Fitting a nanobody to a charged patch on a staphylococcal exotoxin

A protein surface rich in lysine, arginine and glutamate poses an awkward chemical problem. The charged tips of these side chains are comfortable in water, and a binder that covers them has to replace what the water supplies. Their stems, however, are hydrocarbon and can be buried like any other greasy surface. The target here, an exotoxin from Staphylococcus (possibly a single domain of it), presents such a patch, and the binder is a nanobody of 124 residues. The structures are all predictions, and every outcome is inferred from them, with nothing measured.

Target sequence: MFGFVSNPSLQVKKVDAKNGFSINELFFIQKEEVSLKELDFKIRKLLIEKYRLYKGTSDKGRIVINMKDEKKHEIDLSEKLSFERMFDVMDSKQIKNIEVNLN

Starting nanobody: DVQLVESGGGLVQPGGSLRLSCAYSGSGYRVIFLDWYRQAPGKERELVAGINVRLTNYADSTNYADSVKGRFTISRDSAKNTVYLQMNSLKPEDTAVYYCNAFASRGGGYYDYWGQGTQVTVSS

This is the structural model for those sequences.
């Protein structure tokens, strides 16, 4: 992944009796200033394409973006990001890690 | 809508081989997964093999049920909009109706599409 500014860890976890998992990977961000809209879109796309989010029964979940200053940005995967939150911006280098909990 | 048509099923002796094909067609969609499922009489439908075709930054990836690993191979020809299941070393336990499934995006939604199935019978 060339040309990235930040590469926080991304943990995708699903608790399930038959098909649970916990997987860690790097999430590459190419901008110093990144909007919550862009993060929501890119993370959700990864979850759909790699982790089969929304296939079959409605699997729901939450994205938690943890900042180095202990602030959190939470996204409910059962809902679209609200219009006023789409323009929230953050310094991508200040992202500590990203956690995704799939139901 | 996506239309899926399976072919290549039939009767085969234990130890034999078959190749299933699934032609998928339609417009206004983006296919994300192409899967083969099977259902034997009195049993639940189960995933046999799948291909993820839309992984960002990754080549296509495949997965298999444990019962078919090393014997079955899933592949696709994107130019022909066709997914294949090569089934080798067939056993009576592989007898089932085999279904092609596509998980696809269309507009803002995500949908599963199913073929009508093709019968595979492994018997002396």
């Amino acid at each position: 992944m060339f040309g990235f500014v930040s590469n926080p860890s991304l943990q995708v976890k699903k608790v399930d009796a038959k098909n649970g998992f916990s997987i860690n990977e790097l999430f590459f961000i190419q901008k110093e200033e990144v909007s919550l809209k862009e993060l929501d879109f890119k993370i959700r796309k990864l979850l759909i394409e790699k982790y089969r989010l929304y296939k079959g029964t409605s699997d729901k979940g939450r994205i938690v973006i943890n900042m180095k200053d202990e602030k959190k940005h939470e996204i409910d995967l059962s809902e679209k990001l609200s219009f006023e939150r789409m323009f929230d911006v953050m310094d991508s280098k200040q992202i500590k890690n990203i956690e995704v909990n799939l139901n | 809508d996506v239309q899926l048509v399976e072919s290549g099923g039939g009767l085969v002796q234990p130890g034999g081989s078959l190749r299933l094909s699934c032609a998928y067609s339609g417009s206004g969609y983006r296919v994300i997964f192409l899967d083969w499922y099977r259902q034997a009489p009195g049993k639940e439908r189960e995933l046999v093999a799948g291909i993820n075709v839309r992984l960002t930054n990754y080549a296509d990836s495949t997965n298999y049920a444990d019962s078919v690993k090393g014997r079955f191979t899933i592949s696709r020809d994107s130019a022909k909009n066709t997914v294949y299941l090569q089934m080798n070393s067939l056993k009576p336990e592989d007898t089932a109706v085999y279904y092609c499934n596509a998980f696809a995006s269309r507009g803002g939604g995500y949908y599963d599409y199913w073929g009508q199935g093709t019968q595979v019978t492994v018997s002396s």

Residues are numbered sequentially along each chain, without an antibody numbering scheme. The site centres on a target helix bearing Lys45, Leu46, Ile48, Glu49, Lys50 and Tyr51, followed by a loop with Arg52 and Lys55. The nanobody meets it with its three binding loops, CDR1, CDR2 and CDR3. At the start, its Ile32, Phe33 and Arg54 lie against the target's Glu49, while its Asp35, Asn101 and Asp112 make polar contacts with the target's Lys55. Each variant carries one swap and is compared with the parent, the best design up to that point.

What happens when the binder's Phe33, in CDR1, becomes Asp?

Result: Phe33 to Asp gives a poorer predicted binder, and the parent stays. The phenyl ring rests against the target's Glu49 and Arg52, whereas the Asp variant cannot be placed reliably. Asp might in principle pair with Arg52, but it probably gives up too much contact surface and brings a negative charge close to Glu49.

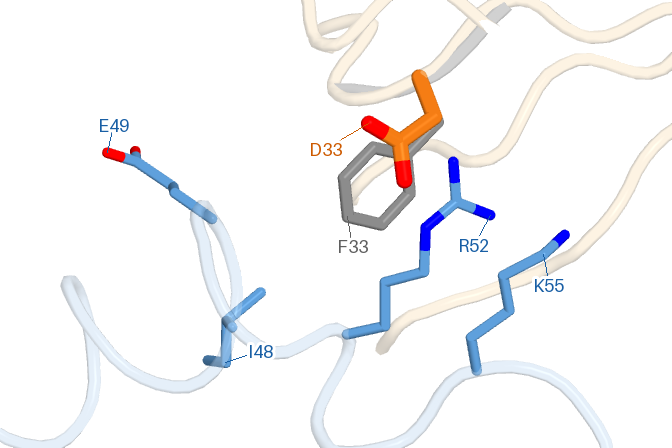
Phe33 to Asp, laid onto the parent's pose near the target's Glu49 and Arg52, with the old side chain gray, the new one orange and target residues blue. Each close-up shows one of several predicted models, with close polar atoms joined by dashes; some don't hold up in repeat predictions, and the text doesn't count them.

How does the neighbouring swap in CDR1, Leu34 to Met, fare?

Result: Predicted affinity is about the same, and Leu34 is kept. It has no lasting contact with the target, so exchanging one hydrophobic side chain for another may matter little. The variant's pose is uncertain, which limits any structural reading.

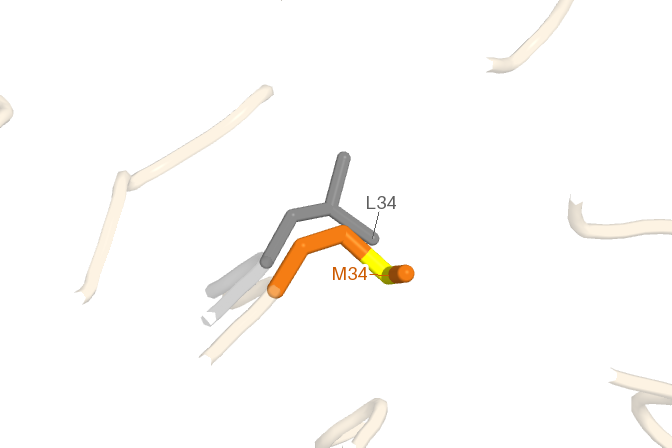
Leu34 to Met, with no target residue near enough to show.

What does Phe103 to Tyr do in the binder's CDR3?

Result: The variant comes out ahead in the prediction and becomes the parent. Phe103 touches the target's Tyr54 and Lys55, and Tyr103 keeps only Lys55. The binder's Tyr110 also leaves Tyr54, coming to rest on Glu49 and hydrogen bonding to it. That new bond may explain the gain, which comes even though the binder's Arg30 moves near the like-charged Lys45 of the target.

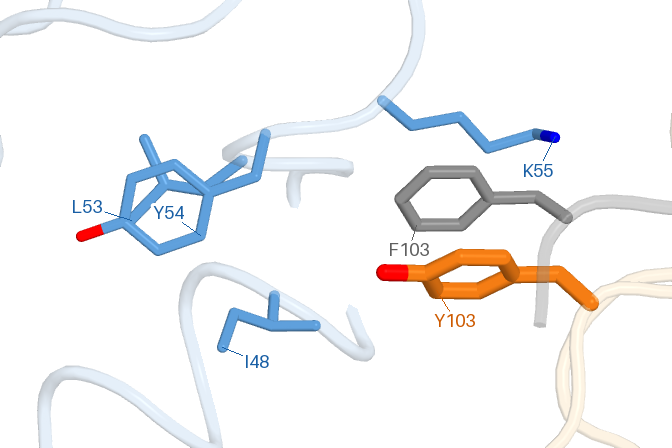
Phe103 to Tyr beside the target's Ile48, Leu53, Tyr54 and Lys55.

What about Ile51 to Tyr, at the start of the binder's CDR2?

Result: Predicted affinity increases, and Tyr51 is carried forward. Both the old and the new side chain only graze the target's Arg52, and the binder's framework residue Tyr37 stops leaning on the target's Lys55. These contacts do not explain the improvement.

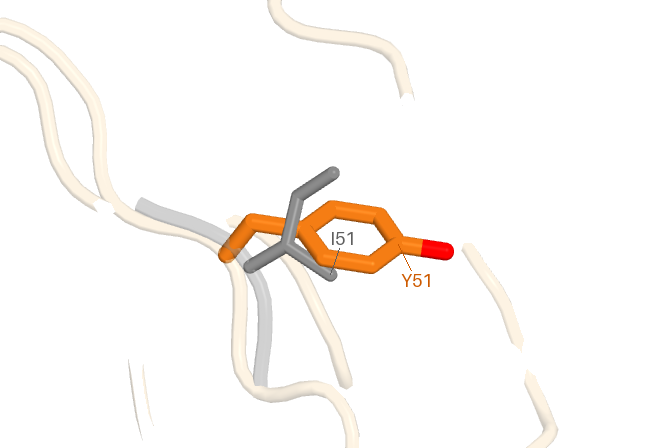
Ile51 to Tyr, with no target residue close enough to be drawn.

Further along CDR2, what comes of Leu55 to Tyr?

Result: This is a predicted gain, and the variant is the new parent. Leu55 has no consistent partner, but Tyr55 lies across the target's Leu46, Glu49 and Lys50, and the binder's Tyr58 now reaches Lys50 too. A broad ring with a polar tip plausibly suits this helix face, since it can cover a leucine and hydrocarbon stems while tolerating the charges nearby.

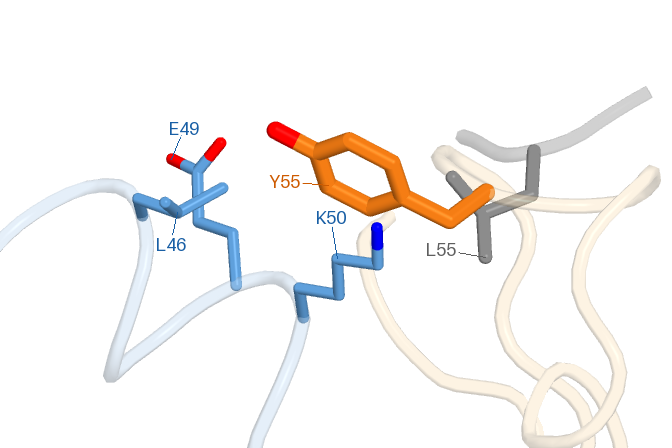
Leu55 to Tyr alongside the target's Leu46, Glu49 and Lys50.

How does the binder respond to Tyr55 to Glu?

Result: Predicted affinity decreases, so Tyr55 remains. The ring's contacts with the target's Leu46, Glu49 and Lys50 disappear, as does the one between the binder's Tyr58 and Lys50. Glu could in theory pair with Lys50, yet it finds no stable partner, perhaps because Glu49 is next door.

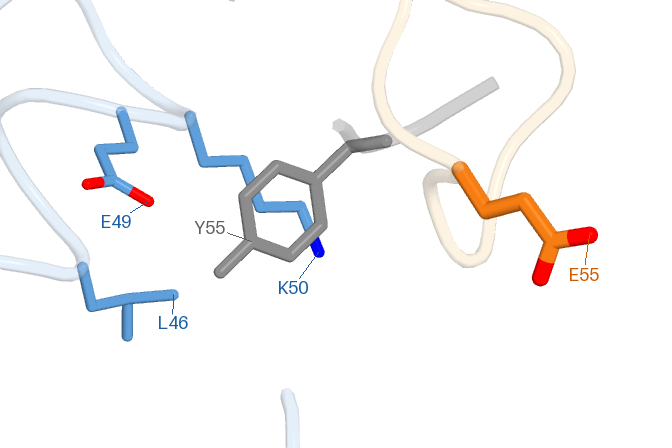
Tyr55 to Glu near the target's Leu46, Glu49 and Lys50.

What is the effect of Phe33 to Tyr, which adds a hydroxyl in CDR1?

Result: The prediction is essentially level, and Phe33 stays. In this parent, Phe33 contacts the target's Glu49, Arg52 and Lys55. Tyr still lies on Arg52 and Lys55 and hydrogen bonds to the backbone of Ile48, Glu49 and Arg52, while the binder's Asp35 gains a salt bridge to Lys55. The new bonds may only repay the cost of taking the hydroxyl out of water.

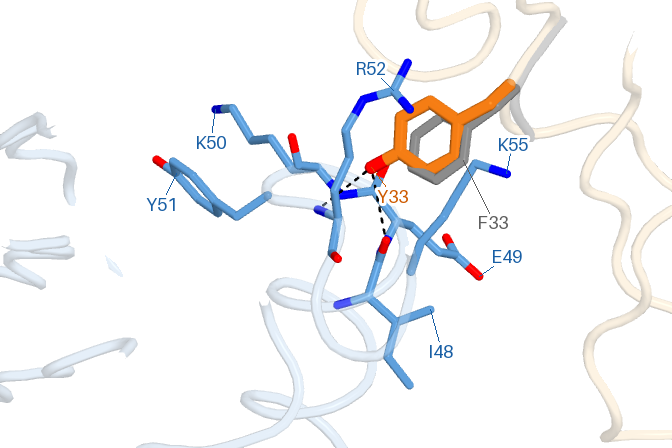
Phe33 to Tyr among the target's Ile48, Glu49, Arg52 and Lys55.

What follows from Arg54 to Ser in the binder's CDR2?

Result: Predicted affinity hardly moves, and the parent is unchanged. Arg54 forms a salt bridge with the target's Glu49 but also sits near the positive Lys45. Ser only brushes Glu49, and the binder's Asp35 picks up the target's Lys55. An attraction and a repulsion are removed together, and they may roughly cancel.

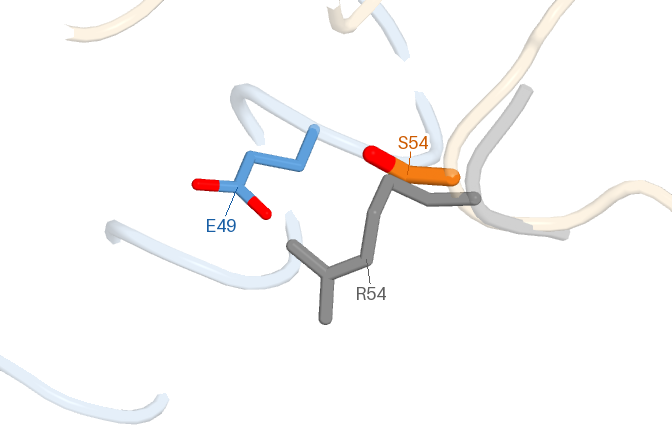
Arg54 to Ser next to the target's Glu49.

How does Phe33 to Asp behave in the current parent, with its added tyrosines?

Result: The predicted loss is large, and the swap is dropped. The ring's contacts with the target's Glu49, Arg52 and Lys55 give way to a complex with no dependable pose. A small acid at this CDR1 position is thus disfavored in both backgrounds.

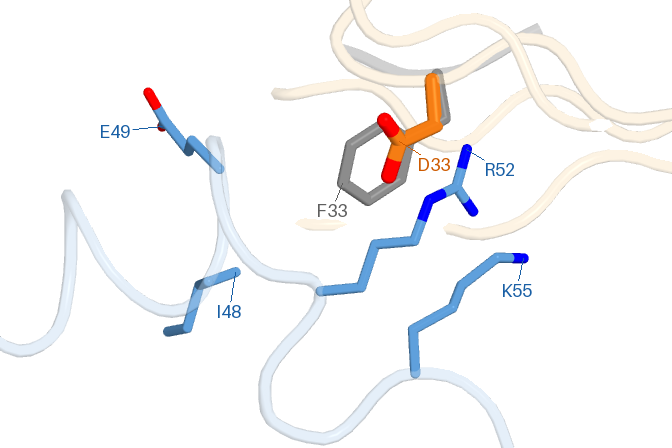
Phe33 to Asp, overlaid on the parent's pose by the target's Ile48, Glu49, Arg52 and Lys55.

And Phe33 to Asn, similar to Asp in shape but uncharged?

Result: It comes out behind in the prediction, so Phe33 is retained. Asn touches the target's Arg52 but loses Glu49 and Lys55, although the binder's Asp35 bridges to Lys55. The loss is milder than with Asp in the same parent, suggesting that removing the ring carries one cost and adding a negative charge another.

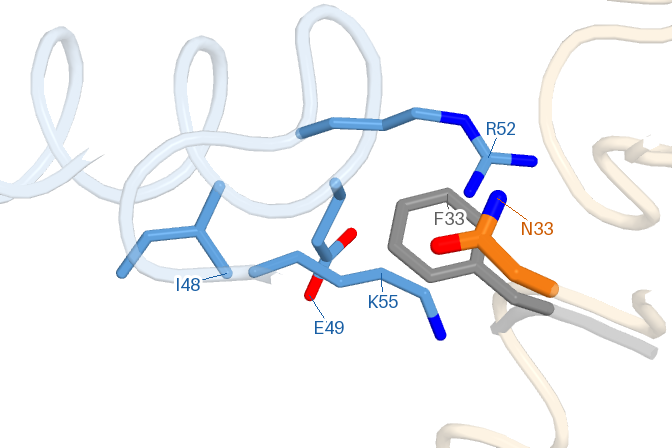
Phe33 to Asn near the target's Ile48, Glu49, Arg52 and Lys55.

One position earlier in CDR1, what does Ile32 to Tyr do?

Result: The variant is a much poorer predicted binder, and Ile32 stays. Ile rests on the target's Glu49, and Tyr does the same while adding a hydrogen bond to it. The binder's Phe33 gains contact with Lys50, and its Asn52 moves a backbone hydrogen bond from Glu49 to Lys50. The larger ring may shift how the loops sit, but the contacts alone do not account for so large a loss.

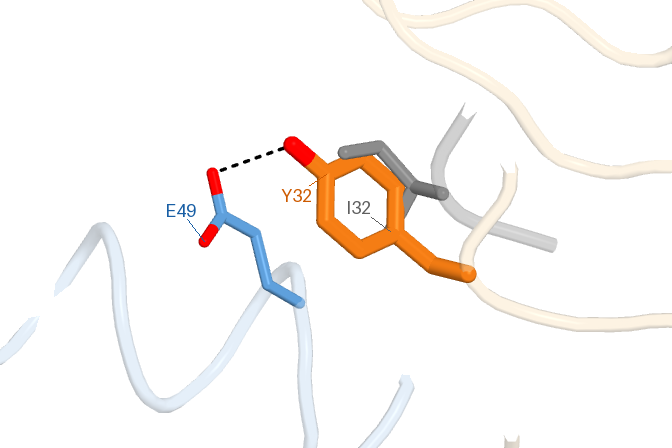
Ile32 to Tyr beside the target's Glu49.

What happens with Tyr55 to Lys, a positive charge in the binder's CDR2?

Result: Predicted affinity decreases sharply, and the parent stands. Tyr55 covers the target's Leu46, Glu49 and Lys50, while the Lys variant has no trustworthy pose. Any attraction to Glu49 is probably outweighed by the missing ring and the positive charge of Lys50.

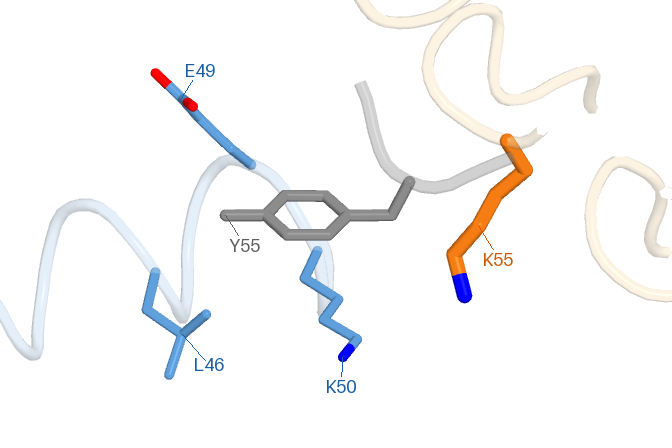
Tyr55 to Lys by the target's Leu46, Glu49 and Lys50.

How does Tyr55 to Phe, which removes only the hydroxyl, compare?

Result: The predicted effect is negative, so Tyr55 is kept. Phe holds on to the target's Lys50 but not Leu46 or Glu49, and the binder's Tyr58 loses Lys50. A ring alone appears insufficient. The hydroxyl may help seat it, though no specific hydrogen bond from Tyr55 is seen.

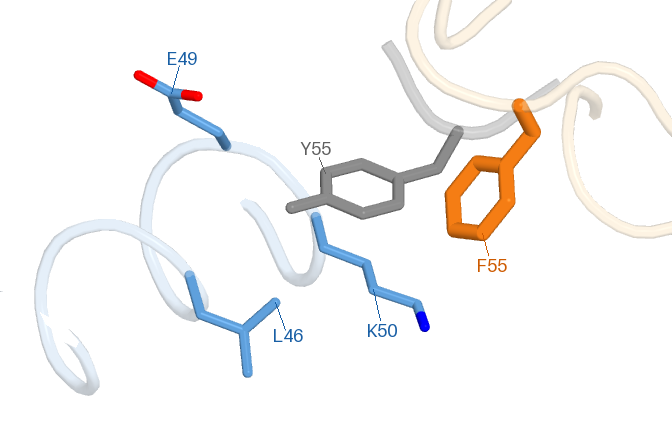
Tyr55 to Phe alongside the target's Leu46, Glu49 and Lys50.

What about Tyr55 to Gly, which removes the side chain altogether?

Result: This is a predicted loss, and it is not carried forward. Gly makes no regular contact where Tyr meets the target's Leu46, Glu49 and Lys50. The binder's Arg54 is no longer close to the target's Lys45, but that relief apparently cannot make up for the lost surface.

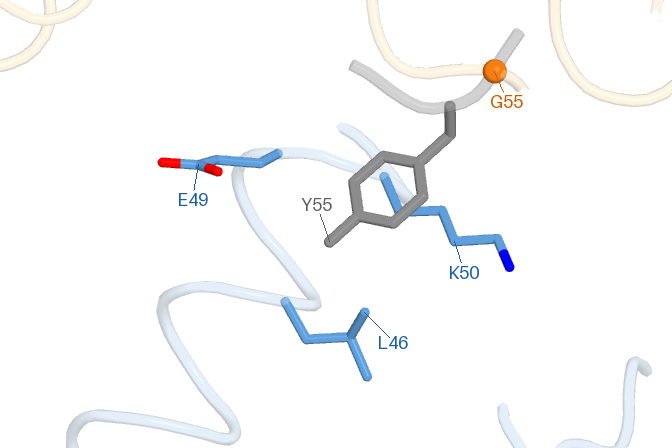
Tyr55 to Gly near the target's Leu46, Glu49 and Lys50.

In the binder's CDR3, what does Tyr103 to Lys do?

Result: The variant falls far behind in the prediction, leaving Tyr103 in place. That ring lies against the target's Lys55, and with Lys in its place the complex cannot be modelled with confidence. Replacing an aromatic cover for a lysine with a second positive charge is likely to be repulsive.

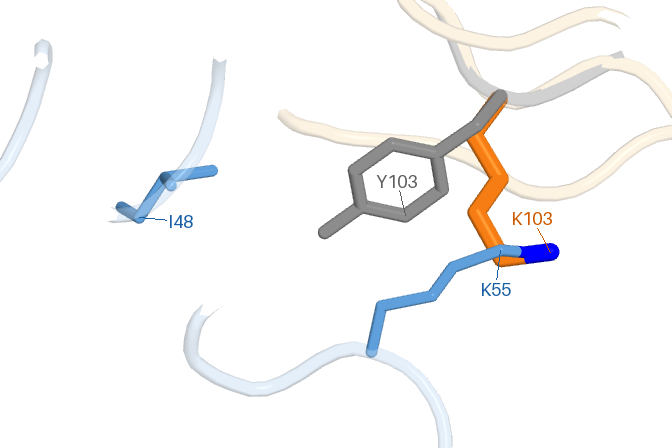
Tyr103 to Lys, laid onto the parent's pose beside the target's Ile48 and Lys55.

What is the effect of Asp35 to Glu, which lengthens an acid in the binder's CDR1?

Result: Predicted affinity drops steeply, and Asp35 stays. Asp forms a salt bridge with the target's Arg52, whereas the Glu variant yields no reliable pose. Since the charge is the same, the likely issue is geometry, with one extra methylene crowding the site or misplacing the carboxylate.

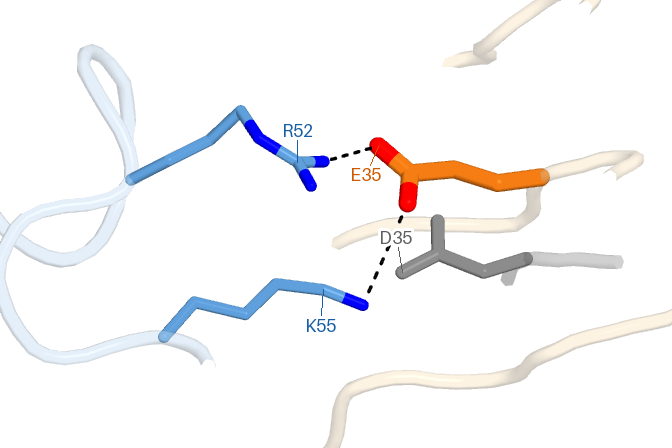
Asp35 to Glu near the target's Arg52 and Lys55.

How does Phe33 to Met, a flexible hydrophobic replacement in CDR1, turn out?

Result: The predicted effect is strongly negative, and Phe33 remains. Met reaches the same target residues as Phe, namely Glu49, Arg52 and Lys55, and the binder's Asp35 gains a salt bridge to Lys55. The contacts therefore offer no explanation. A flat, rigid ring may fit here in a way that a flexible chain cannot, though that would not explain why Met does worse than Asn.

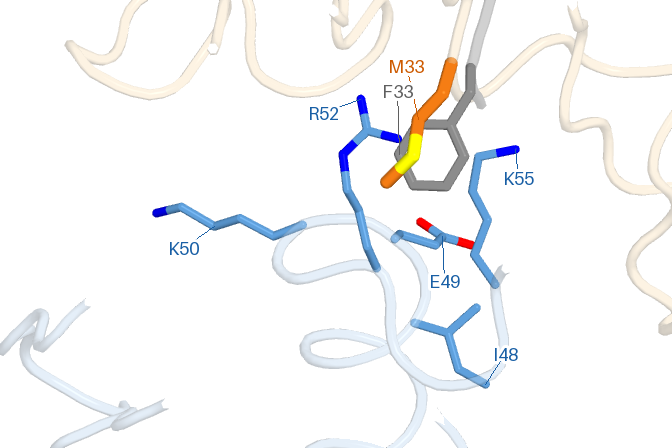
Phe33 to Met among the target's Ile48, Glu49, Arg52 and Lys55.

What comes of Tyr55 to Val, a short, branched side chain in CDR2?

Result: Val makes a poorer predicted binder, and Tyr55 is retained. The contacts with the target's Leu46, Glu49 and Lys50 vanish, and the binder's Tyr58 lets go of Lys50. As with the original Leu, a hydrophobic side chain without the reach of Tyr seems unable to engage the helix.

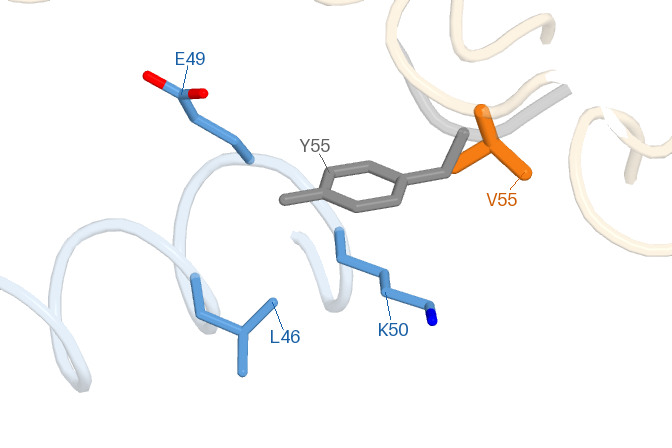
Tyr55 to Val by the target's Leu46, Glu49 and Lys50.

What does Thr56 to Pro do in the binder's CDR2?

Result: Predicted affinity increases, and this variant becomes the parent. Neither Thr nor Pro has a persistent contact with the target, but the neighbours change. The binder's Asn52 adds a hydrogen bond to the backbone of Lys50, its Tyr58 gains the target's Ile23 and Tyr51, and its Arg54 is no longer near Lys45. Proline restricts the backbone, so it may hold the loop in a shape that presents these residues better.

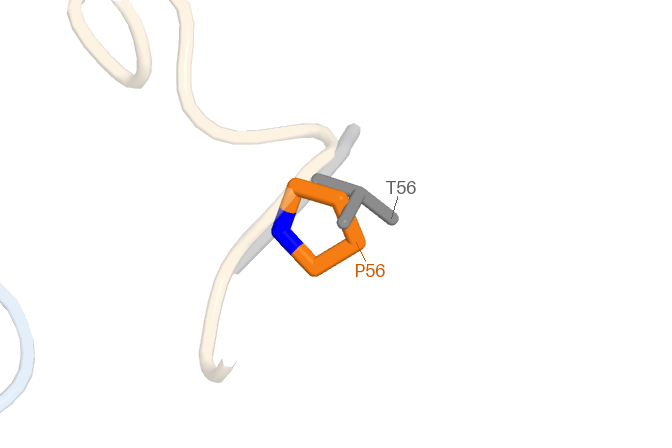
Thr56 to Pro, with no target residue near enough to show.

The best design overall combines Ile51 to Tyr, Leu55 to Tyr, Thr56 to Pro and Phe103 to Tyr. It is a far better predicted binder than the starting nanobody, and its interface is modelled with confidence.

Final nanobody: DVQLVESGGGLVQPGGSLRLSCAYSGSGYRVIFLDWYRQAPGKERELVAGYNVRYPNYADSTNYADSVKGRFTISRDSAKNTVYLQMNSLKPEDTAVYYCNAYASRGGGYYDYWGQGTQVTVSS

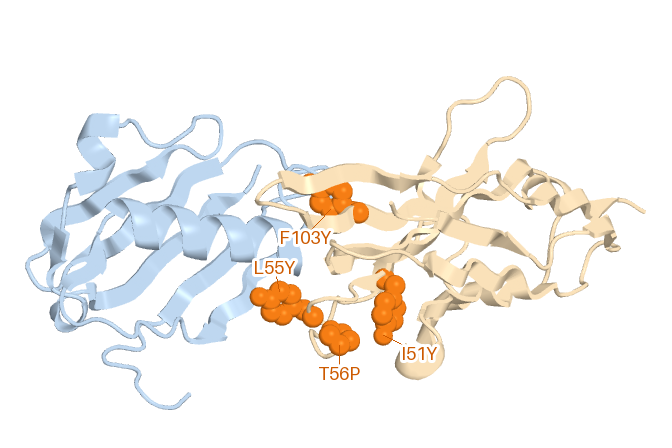
The whole final complex, with the target pale blue, the binder pale orange and the side chains that differ from the start as orange spheres.

For this target, the predictions favor aromatic rings laid over the stems of its charged residues. The binder's position 33 suits Phe or Tyr against Glu49, Arg52 and Lys55. Position 55 prefers Tyr across Leu46, Glu49 and Lys50, with even Phe falling short, and position 103 does best with Tyr against the target's Lys55. The binder's Tyr58 and Tyr110 extend this cover in the model, though neither is varied. Pro56 and Tyr51 in the binder are also favored, apparently through indirect effects.

Charge seems most useful where it is precisely placed. The predictions favor the short Asp at binder position 35 for the target's Arg52, and the final model pairs the binder's Asp112 with Lys55 and its framework Asp66 with Lys18, both untested. Position 54 accepts Arg or Ser about equally. The predictions argue against replacing the rings at 33, 55 or 103 with charged residues, against small or flexible substitutes at 33 and 55, against lengthening Asp35, and against enlarging Ile32 to Tyr, even though that swap adds a hydrogen bond.